# Side-chain replacements in a minibinder against a bacterial hexapeptide-repeat transferase

The target is a bacterial transferase of the hexapeptide-repeat family (six repeats), and the sequence studied may be one domain of the protein.

Target sequence: MISPPLNGACVGSVKIGRNVFINCNLLAMARGGITIEDNAMIAANVQLISNNHDPYDLCTLTCKPVLIREYAWVGAGATILPGVCIGRHAIVGAGSVVTKDVPDYAVAVGNPAKVIKMFDKEKFQED

The site is a stretch of short strands and connecting loops near the amino terminus. It is addressed by a 63-residue minibinder.

Starting binder sequence: SNLHMRIFLSGLNLDFNGMNKAEYKDAARRIRAEIRKLRGKDEDMVLVLESILEEVEEEIAAQ

Backbone model:
Amino acid sequence: MISPPLNGACVGSVKIGRNVFINCNLLAMARGGITIEDNAMIAANVQLISNNHDPYDLCTLTCKPVLIREYAWVGAGATILPGVCIGRHAIVGAGSVVTKDVPDYAVAVGNPAKVIKMFDKEKFQED
Amino acid sequence: SNLHMRIFLSGLNLDFNGMNKAEYKDAARRIRAEIRKLRGKDEDMVLVLESILEEVEEEIAAQ
């Protein structure tokens, strides 16, 4: 596949914290920025997408950062769309397509992902 | 060693738990080699690997 030249507005960045687990076949589209905070777990075949094309001008790259907060668990085969924050201790179910932020301590599943459960934050040990 | 990280990316299988300084240096060499292969081809993965390499190099310097 031959990609067209992209406008240079989106330089890209990745920041990965300590004690992060990243399993096989991560697809990172990092032109809008990707941050994976300490203790996050990224399962196999996850797609982190921080850039897209402007539907009104396909030569223009649109960029919005993706943030995976501390202790988040992103399930196998999940897709995280531009601008989405996965909250602290949140879980994204396997195969989900996450189009909106997932709150801290939430479980979100589906395509598009919906929050189906909230954990009791008092049950987590804090560092 | 204080770097607790397990990375299964781009043909790399790196578990930093319990590595000594020589093992960290070998991991850094392997990450740099992978970056050289991917530069110009998969720039997003290069950014990922560069972030990991920064953490590894900071750990080496701390020892």
């Amino acid at each position: 596949m031959i990609s067209p030249p992209l406008n240079g507005a989106c330089v890209g960045s990745v920041k990965i914290g300590r004690n992060v687990f990243i399993n096989c076949n991560l697809l990172a589209m990092a032109r809008g920025g990707i941050t994976i905070e300490d203790n996050a777990m990224i399962a196999a075949n996850v797609q982190l997408i921080s850039n897209n094309h402007d539907p009104y001008d396909l030569c223009t790259l649109t960029c919005k950062p993706v943030l995976i907060r501390e202790y988040a668990w992103v399930g196998a085969g999940a897709t995280i769309l531009p601008g989405v924050c996965i909250g602290r201790h949140a879980i994204v179910g396997a195969g989900s397509v996450v189009t909106k932020d997932v709150p801290d301590y939430a479980v979100a599943v589906g395509n598009p992902a919906k929050v189906i459960k909230m954990f009791d934050k008092e049950k987590f040990q804090e560092d | 060693s204080n770097l607790h990280m397990r990375i299964f990316l781009s043909g790399l299988n790196l578990d930093f738990n319990g590595m000594n300084k020589a093992e960290y240096k070998d991991a850094a060499r392997r990450i740099r080699a992978e970056i050289r292969k991917l530069r110009g081809k998969d720039e997003d993965m290069v950014l990922v690997l560069e972030s990991i390499l920064e953490e590894v190099e900071e750990e080496i310097a701390a020892q």

The site runs from target Gly12 to Arg31. At the start, the binder's first strand pairs with the backbone of target Val20 and Ile22, while its second helix lies across target Val14 and Ile16, reaching Ala30 at one end and Arg18 at the other.

All structures and binding outcomes described here are computed predictions rather than measurements. Each round makes replacements in the parent, the best design so far, and a variant is carried forward only if it ranks higher. Residues belong to the binder unless assigned to the target.

## Round 1

His4Arg, Val48Ile and Ser51Gln alter three contact residues: His4 pairs with the backbone of target Asn19, Val48 rests on target Val14, and Ser51 hydrogen-bonds to the backbone of target Val14 and Ile16. The variant ranks lower and cannot be placed reliably on the target. Larger side chains may crowd the helix face, although no single replacement can be blamed.

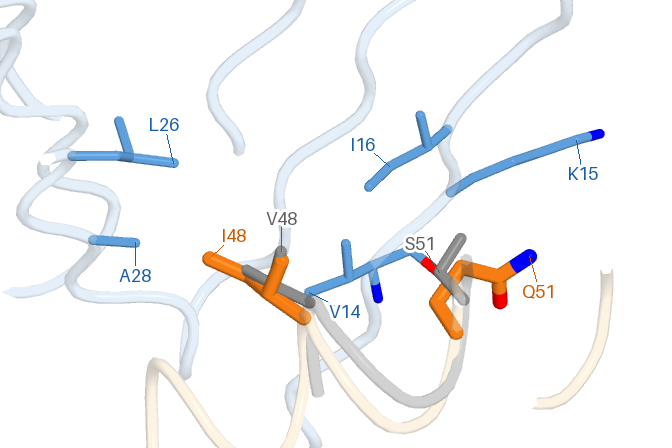
Ser51Gln and Val48Ile near target Val14, Ile16 and Leu26, with old side chains in gray, new ones in orange and target residues in blue. The close-ups each come from a single predicted structure, whose polar contacts are dashed; the text counts only contacts that most of the models share.

## Round 2

Asn2Ser, Ser10Pro and Glu55Asn come together. The Asn2 backbone hydrogen-bonds to target Arg18, Glu55 forms a salt bridge with that arginine, and Ser10 has no lasting contact. The modelled interface improves, and this variant becomes the parent.

Asn55 now hydrogen-bonds to the backbone of target Ile16 and Gly17, Glu58 takes up a bridge to target Arg18, and Leu47 reaches target Ser13. Ser2 and Pro10 make no persistent contact, Leu9 loses its packing, and Ser51 gives up its bond to target Val14. A short amide plausibly suits the exposed backbone, but its contribution is not isolated.

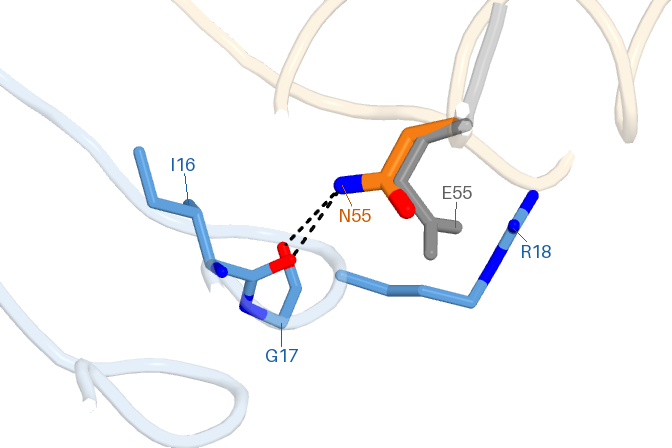
Glu55Asn beside target Ile16, Gly17 and Arg18.

## Round 3

Asp44Ile and Ser51Ile exchange two polar residues for branched hydrocarbons. Asp44 lies against target Ala28, Met29 and Ala30 and bonds to the backbone of the last, while Ser51 bonds to that of target Ile16. The design ranks far lower, with no dependable binding arrangement. Isoleucine's side chain can supply neither hydrogen bond, which is a likely cause.

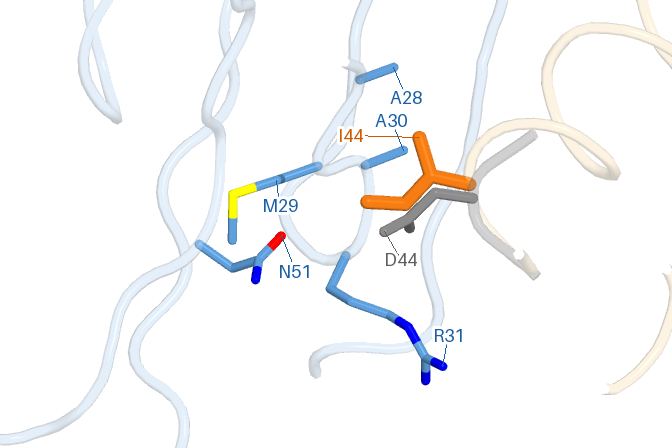
Asp44Ile, with the variant laid onto the parent's pose, near target Ala28, Met29 and Ala30.

## Round 4

His4Arg, Leu47Glu and Ser51Gln replace residues that touch, respectively, target Asn19, target Gly12 through Val14, and target Val14 and Ile16. The modelled interface deteriorates sharply, leaving the binder's position uncertain. Burying a carboxylate against valine is probably costly, and glutamine may not fit where serine does.

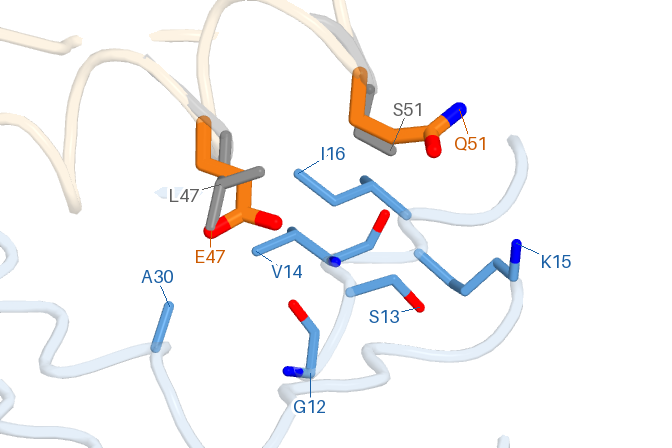
Leu47Glu and Ser51Gln along target Gly12 through Ile16.

## Round 5

Ser2Ile, at a loop position without regular contact, accompanies Asp44Glu and Leu47Gln, where the parent meets the target around Ala30 and Val14. This combination ranks much lower, and no trustworthy pose emerges. Glutamate keeps the charge but may overshoot the backbone partner of Asp44, while glutamine offers less nonpolar surface than leucine.

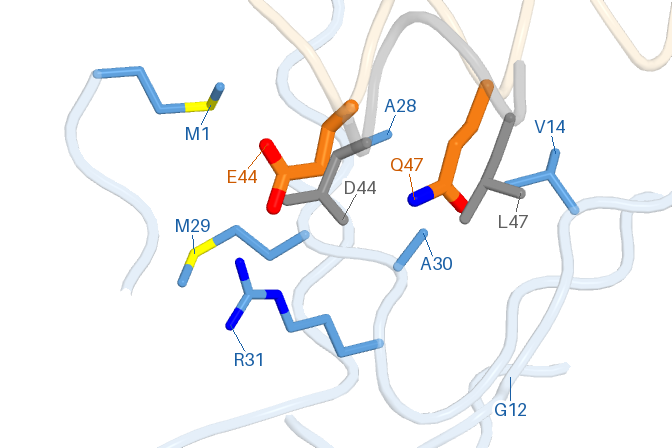
Asp44Glu and Leu47Gln near target Gly12, Val14 and Ala28 through Arg31.

## Round 6

Among Ser2Gly, Glu43Phe and Ser51Arg, only the last removes a consistent contact, with target Val14 and Ile16. The result falls far below the parent in rank and has no well-defined placement. The simplest inference is that arginine is too long for a spot where the helix closely approaches the target backbone.

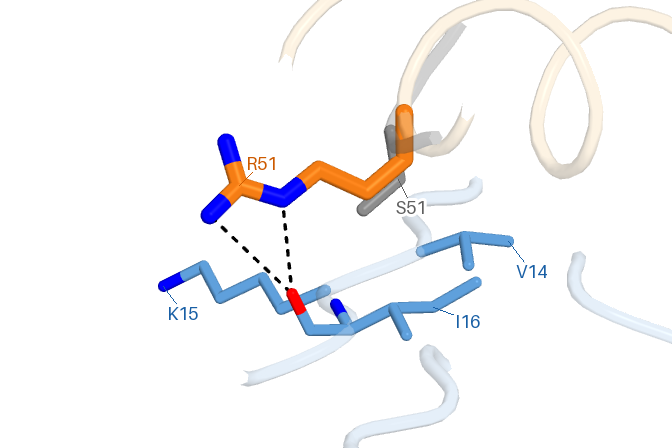
Ser51Arg beside target Val14, Lys15 and Ile16.

## Round 7

Ser2Asn and Asn55Glu restore two starting residues, and Lys25Glu reverses a charge on the first helix. Of the old residues, only Asn55 holds the target, at the backbone of Ile16 and Gly17. The variant ranks far lower and lacks a reliable pose. Glutamate cannot donate hydrogen bonds as asparagine does, yet the starting design docks with both restored residues, so Lys25Glu or the inherited Pro10 may also matter.

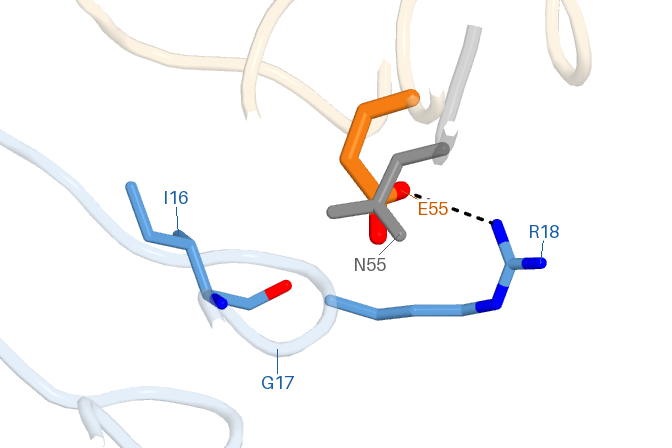
Asn55Glu near target Ile16, Gly17 and Arg18.

## Round 8

The replacements are Arg6Met, Asn55Gln and Glu59Gln. Arg6 lies on target Phe21 and pairs with target Ile22, Asn55 bonds to target Ile16 and Gly17, and Glu59 bridges to target Arg18. The modelled interface deteriorates. Met6 preserves the strand contacts, but Gln55 bonds only to target Ile16, and the salt bridges from positions 58 and 59 both vanish. These polar losses are the likeliest explanation.

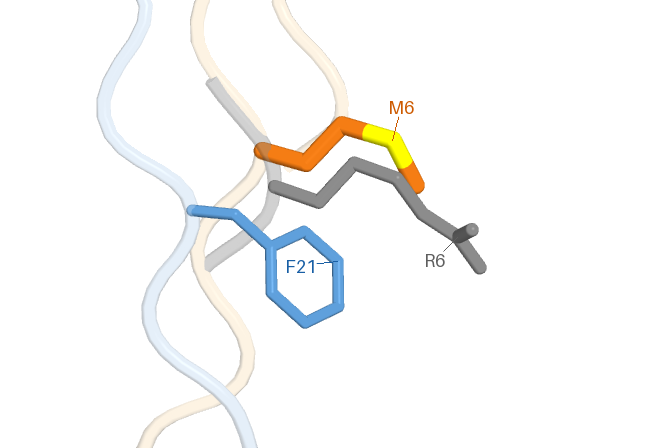
Arg6Met beside target Phe21.

## Round 9

His4Arg, Phe8Lys and Glu34Gln are combined. His4 touches target Asn19, Phe8 touches target Asn23 and Cys24, and Glu34 has no stable partner on the target. The design ranks higher and becomes the parent.

Arg4 and Lys8 retain the packing and add backbone hydrogen bonds to target Asn19 and Ile22, respectively. Leu3 meets target Arg18, Arg6 pairs with target Val20, and Leu9 regains target Leu26, although the Glu58 bridge is lost. The strand appears better seated overall, perhaps partly because lysine suits the polar surroundings of target Asn23.

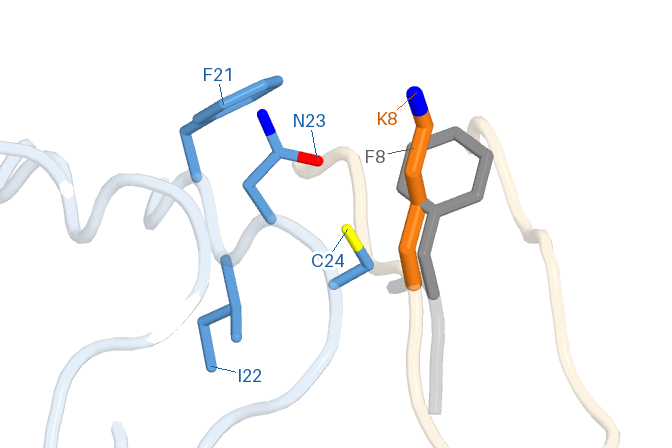
Phe8Lys alongside target Phe21 through Cys24.

## Round 10

Ile7Val shortens a side chain resting on target Ile22, while Ser51Asp and Asn55His change both residues bonded to the backbone of target Ile16. A large drop in rank follows, with no credible docking. Aspartate may be poorly tolerated near backbone carbonyls and nonpolar side chains, although either other replacement could contribute.

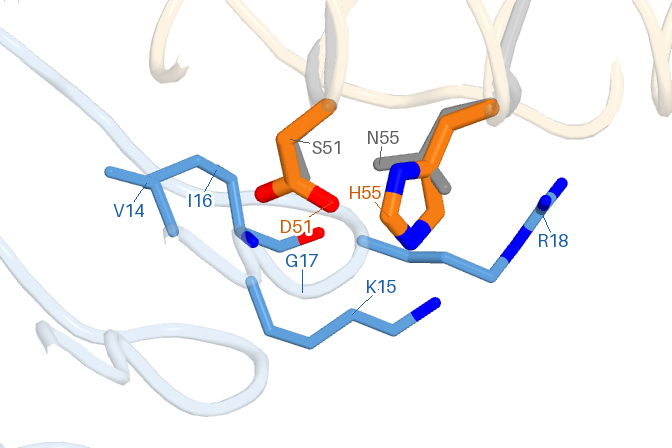
Ser51Asp and Asn55His, with the variant laid onto the parent's pose, near target Val14 through Arg18.

## Round 11

Met5Phe changes a contact with target Val20, and Lys8Gln changes a residue that pairs with target Ile22 and touches target Asn23 and Cys24. The variant ranks lower. Phe5 only grazes target Val20 and Phe21, Gln8 keeps only target Cys24, and Leu3 and Arg4 lose their contacts. The rigid ring may displace the amino-terminal loop.

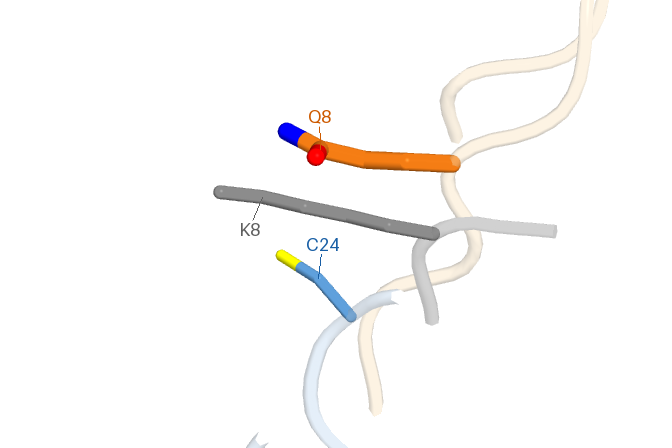
Lys8Gln near target Cys24, with the parent binder laid onto the new pose.

## Round 12

Arg6Ile and Leu9Met alter strand residues lying on target Phe21 and Leu26, and Asn55Ala removes the amide bonded to target Ile16 and Gly17. The modelled interface deteriorates greatly, and the binder finds no assured position. Alanine cannot make those side-chain bonds, and disturbing the strand at the same time may compound the loss.

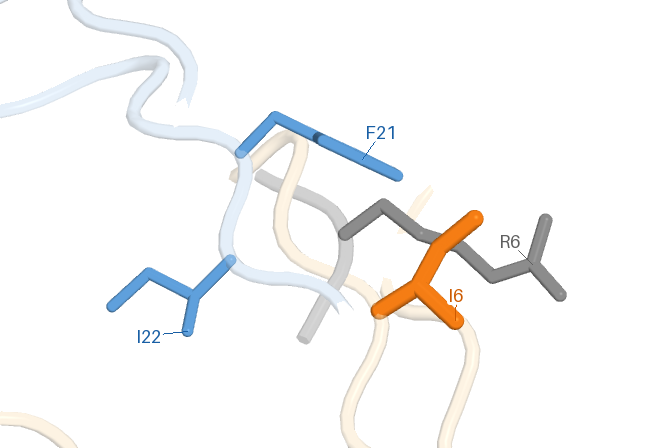
Arg6Ile near target Phe21 and Ile22.

## Round 13

Lys8Gln, Leu9His and Ile52Gly affect contacts with target Ile22 through Cys24, target Leu26 and target Ile16, respectively. The design ranks much lower, its placement too uncertain for contacts to be assigned. Glycine removes a nonpolar side chain and tends to destabilize helices, while histidine adds polarity, so both packing and fold may suffer.

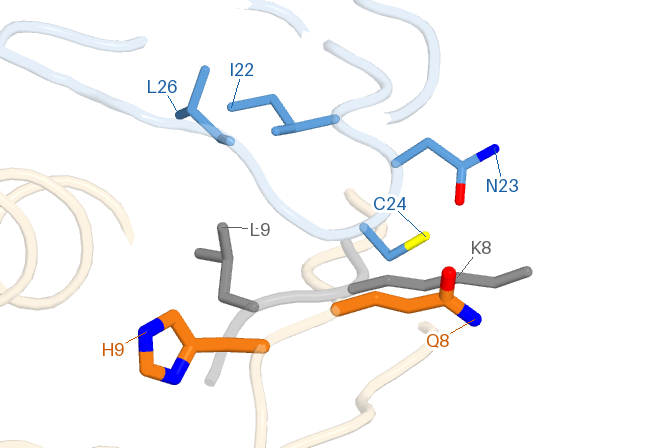
Lys8Gln and Leu9His near target Ile22, Asn23, Cys24 and Leu26.

## Round 14

Asp44Val, Met45Leu and Val48Met cluster on the second helix, where Asp44 bonds to target Ala30, Met45 brushes target Leu26 and Val48 meets target Val14. The variant ranks far lower.

Met48 spreads over target Val14, Ile16, Leu26 and Ala28, but Val44 lacks the hydrogen bond and Leu45 has no lasting contact. Leu9 leaves target Leu26, and the packing of Ser51 shifts to target Lys15. The broader reach of methionine may come at its neighbours' expense.

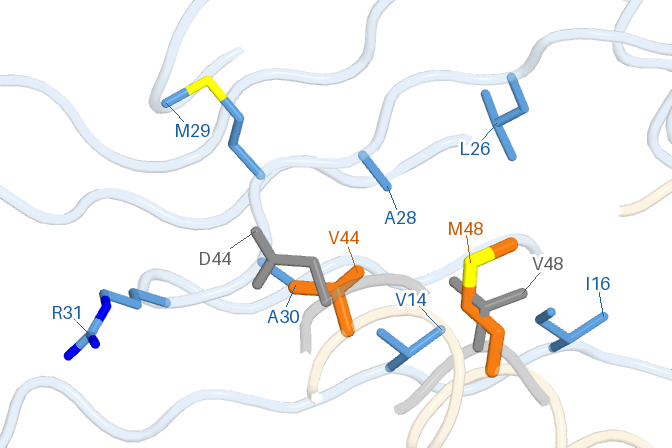
Asp44Val and Val48Met among target Val14, Ile16, Leu26, Ala28 and Ala30.

## Round 15

Arg6Gly deletes the side chain lying on target Phe21, and Glu59Lys reverses the charge paired with target Arg18. The modelled interface deteriorates markedly. Gly6 keeps only its backbone pairing with target Ile22, while Lys59, Leu3 and Arg4 disengage. A more flexible strand and repulsion from the target arginine are both plausible causes.

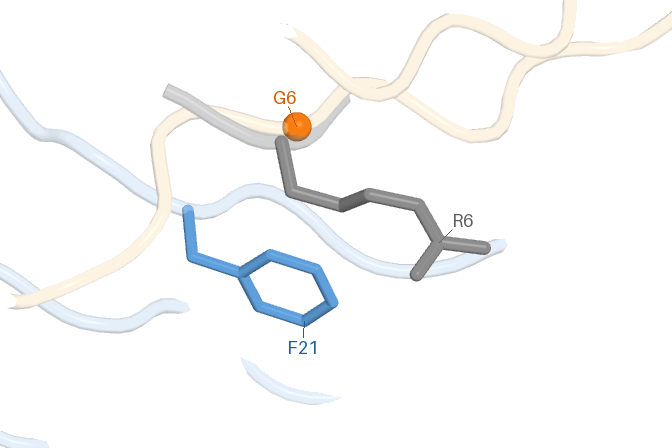
Arg6Gly beside target Phe21.

## Round 16

Arg4Gln, Arg6Trp and Val48Ile replace the partners of target Asn19, Phe21 and Val14. The design ranks far below the parent. Even so, those contacts persist, Gln4 adds backbone pairing with target Asn19, and Ile48 reaches target Ala28. Only the contact between Leu9 and target Leu26 disappears, so the contacts do not readily explain so large a fall.

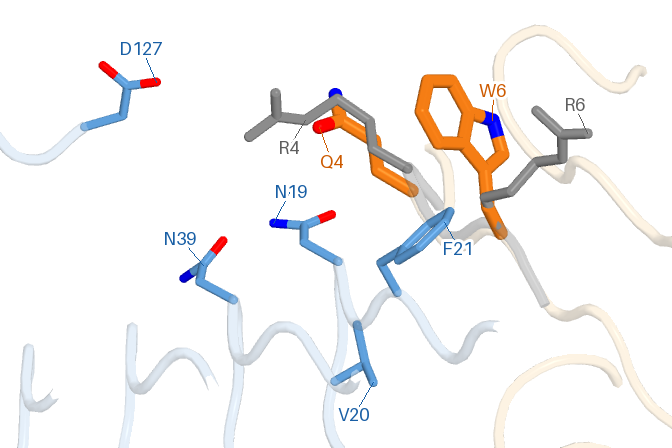
Arg6Trp and Arg4Gln near target Asn19, Val20 and Phe21.

## Round 17

Leu3Ile reshapes the residue against target Arg18, and Leu47Ala trims the one covering target Gly12, Ser13 and Val14. The rank drops steeply. Ile3 merely skims target Asn19, Ala47 reaches only target Val14, and Asn55 releases target Gly17. Ser51 regains its bond to target Val14 and Glu58 its salt bridge, but these apparently do not offset the lost leucine packing.

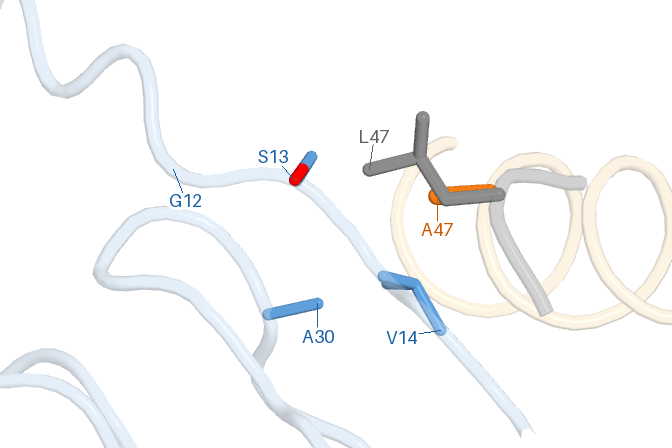
Leu47Ala near target Gly12, Ser13, Val14 and Ala30.

## Round 18

Tyr24Leu lies in the first helix and Arg39Lys in a loop, and neither old residue contacts the target consistently. The variant ranks higher and becomes the parent. The new residues make no regular contact either, so the interface offers no explanation. An effect on the binder's own fold is possible.

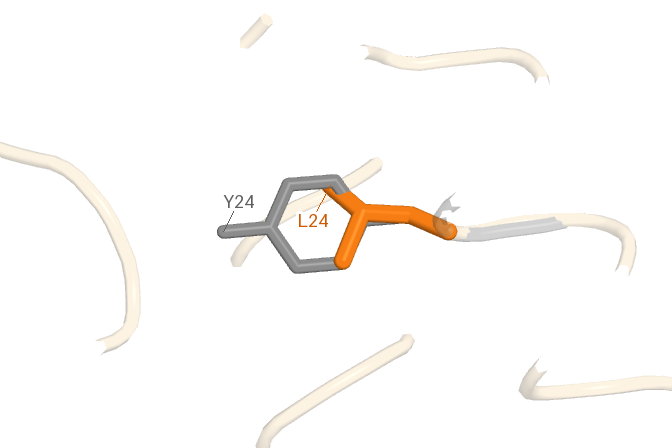
Tyr24Leu, with no target residue close enough to be drawn.

## Round 19

Leu3Glu and Arg4His change the loop residues resting on target Arg18 and Asn19. The modelled interface deteriorates substantially. His4 makes a backbone hydrogen bond to target Asn19, but Glu3 only brushes that residue and forms no bridge to target Arg18, which also loses Glu59. Leucine may help position the arginine, a role that an opposite charge does not necessarily fill.

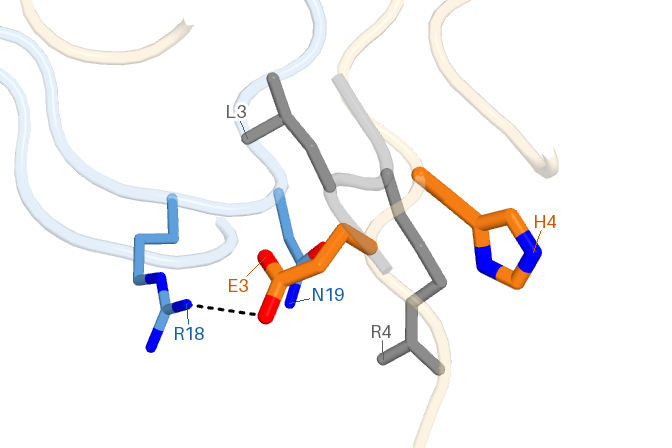
Arg4His and Leu3Glu beside target Arg18 and Asn19.

## The final design and what the target favors

The best design is that of round 18, which carries Asn2Ser, His4Arg, Phe8Lys, Ser10Pro, Tyr24Leu, Glu34Gln, Arg39Lys and Glu55Asn. It ranks far higher than the start, and its interface is predicted with confidence.

Final binder sequence: SSLRMRIKLPGLNLDFNGMNKAELKDAARRIRAQIRKLKGKDEDMVLVLESILENVEEEIAAQ

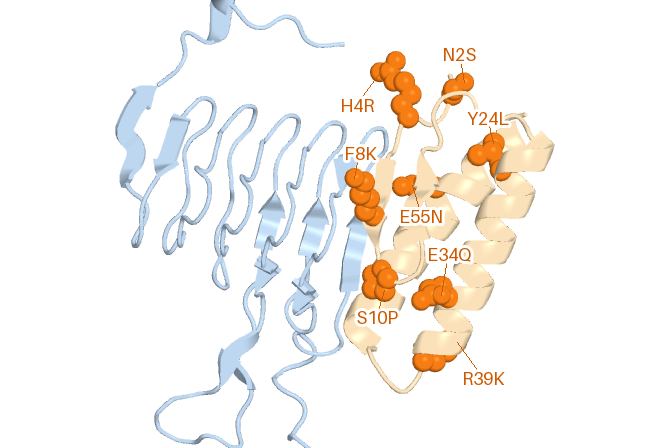
The final complex, with the target in pale blue, the binder in pale orange and side chains that differ from the start as orange spheres.

The predictions favor a strand paired with the backbone of target Val20 and Ile22. Nonpolar Leu3, Met5, Ile7 and Leu9 cover target Arg18, Val20, Ile22 and Leu26, respectively. Between them, the long, basic Arg4, Arg6 and Lys8 lie against target Asn19, Phe21 and Asn23.

On the helix, they favor aliphatic Leu47, Val48 and Ile52 over target Val14 and Ile16, with short polar side chains where the target offers backbone: Asp44 at target Ala30, Ser51 at target Ile16, and Asn55 at target Ile16 and Gly17. An acidic residue at position 59 complements target Arg18.

The predictions disfavor bulk or charge at 51, small or polar residues at 47, enlargement at 48, glycine in the contacting strand or helix, and the loss of Leu3, Arg6, Asp44 or Glu59. Because every round combines replacements, these preferences are inferred from recurring patterns, and none is established for a single residue alone.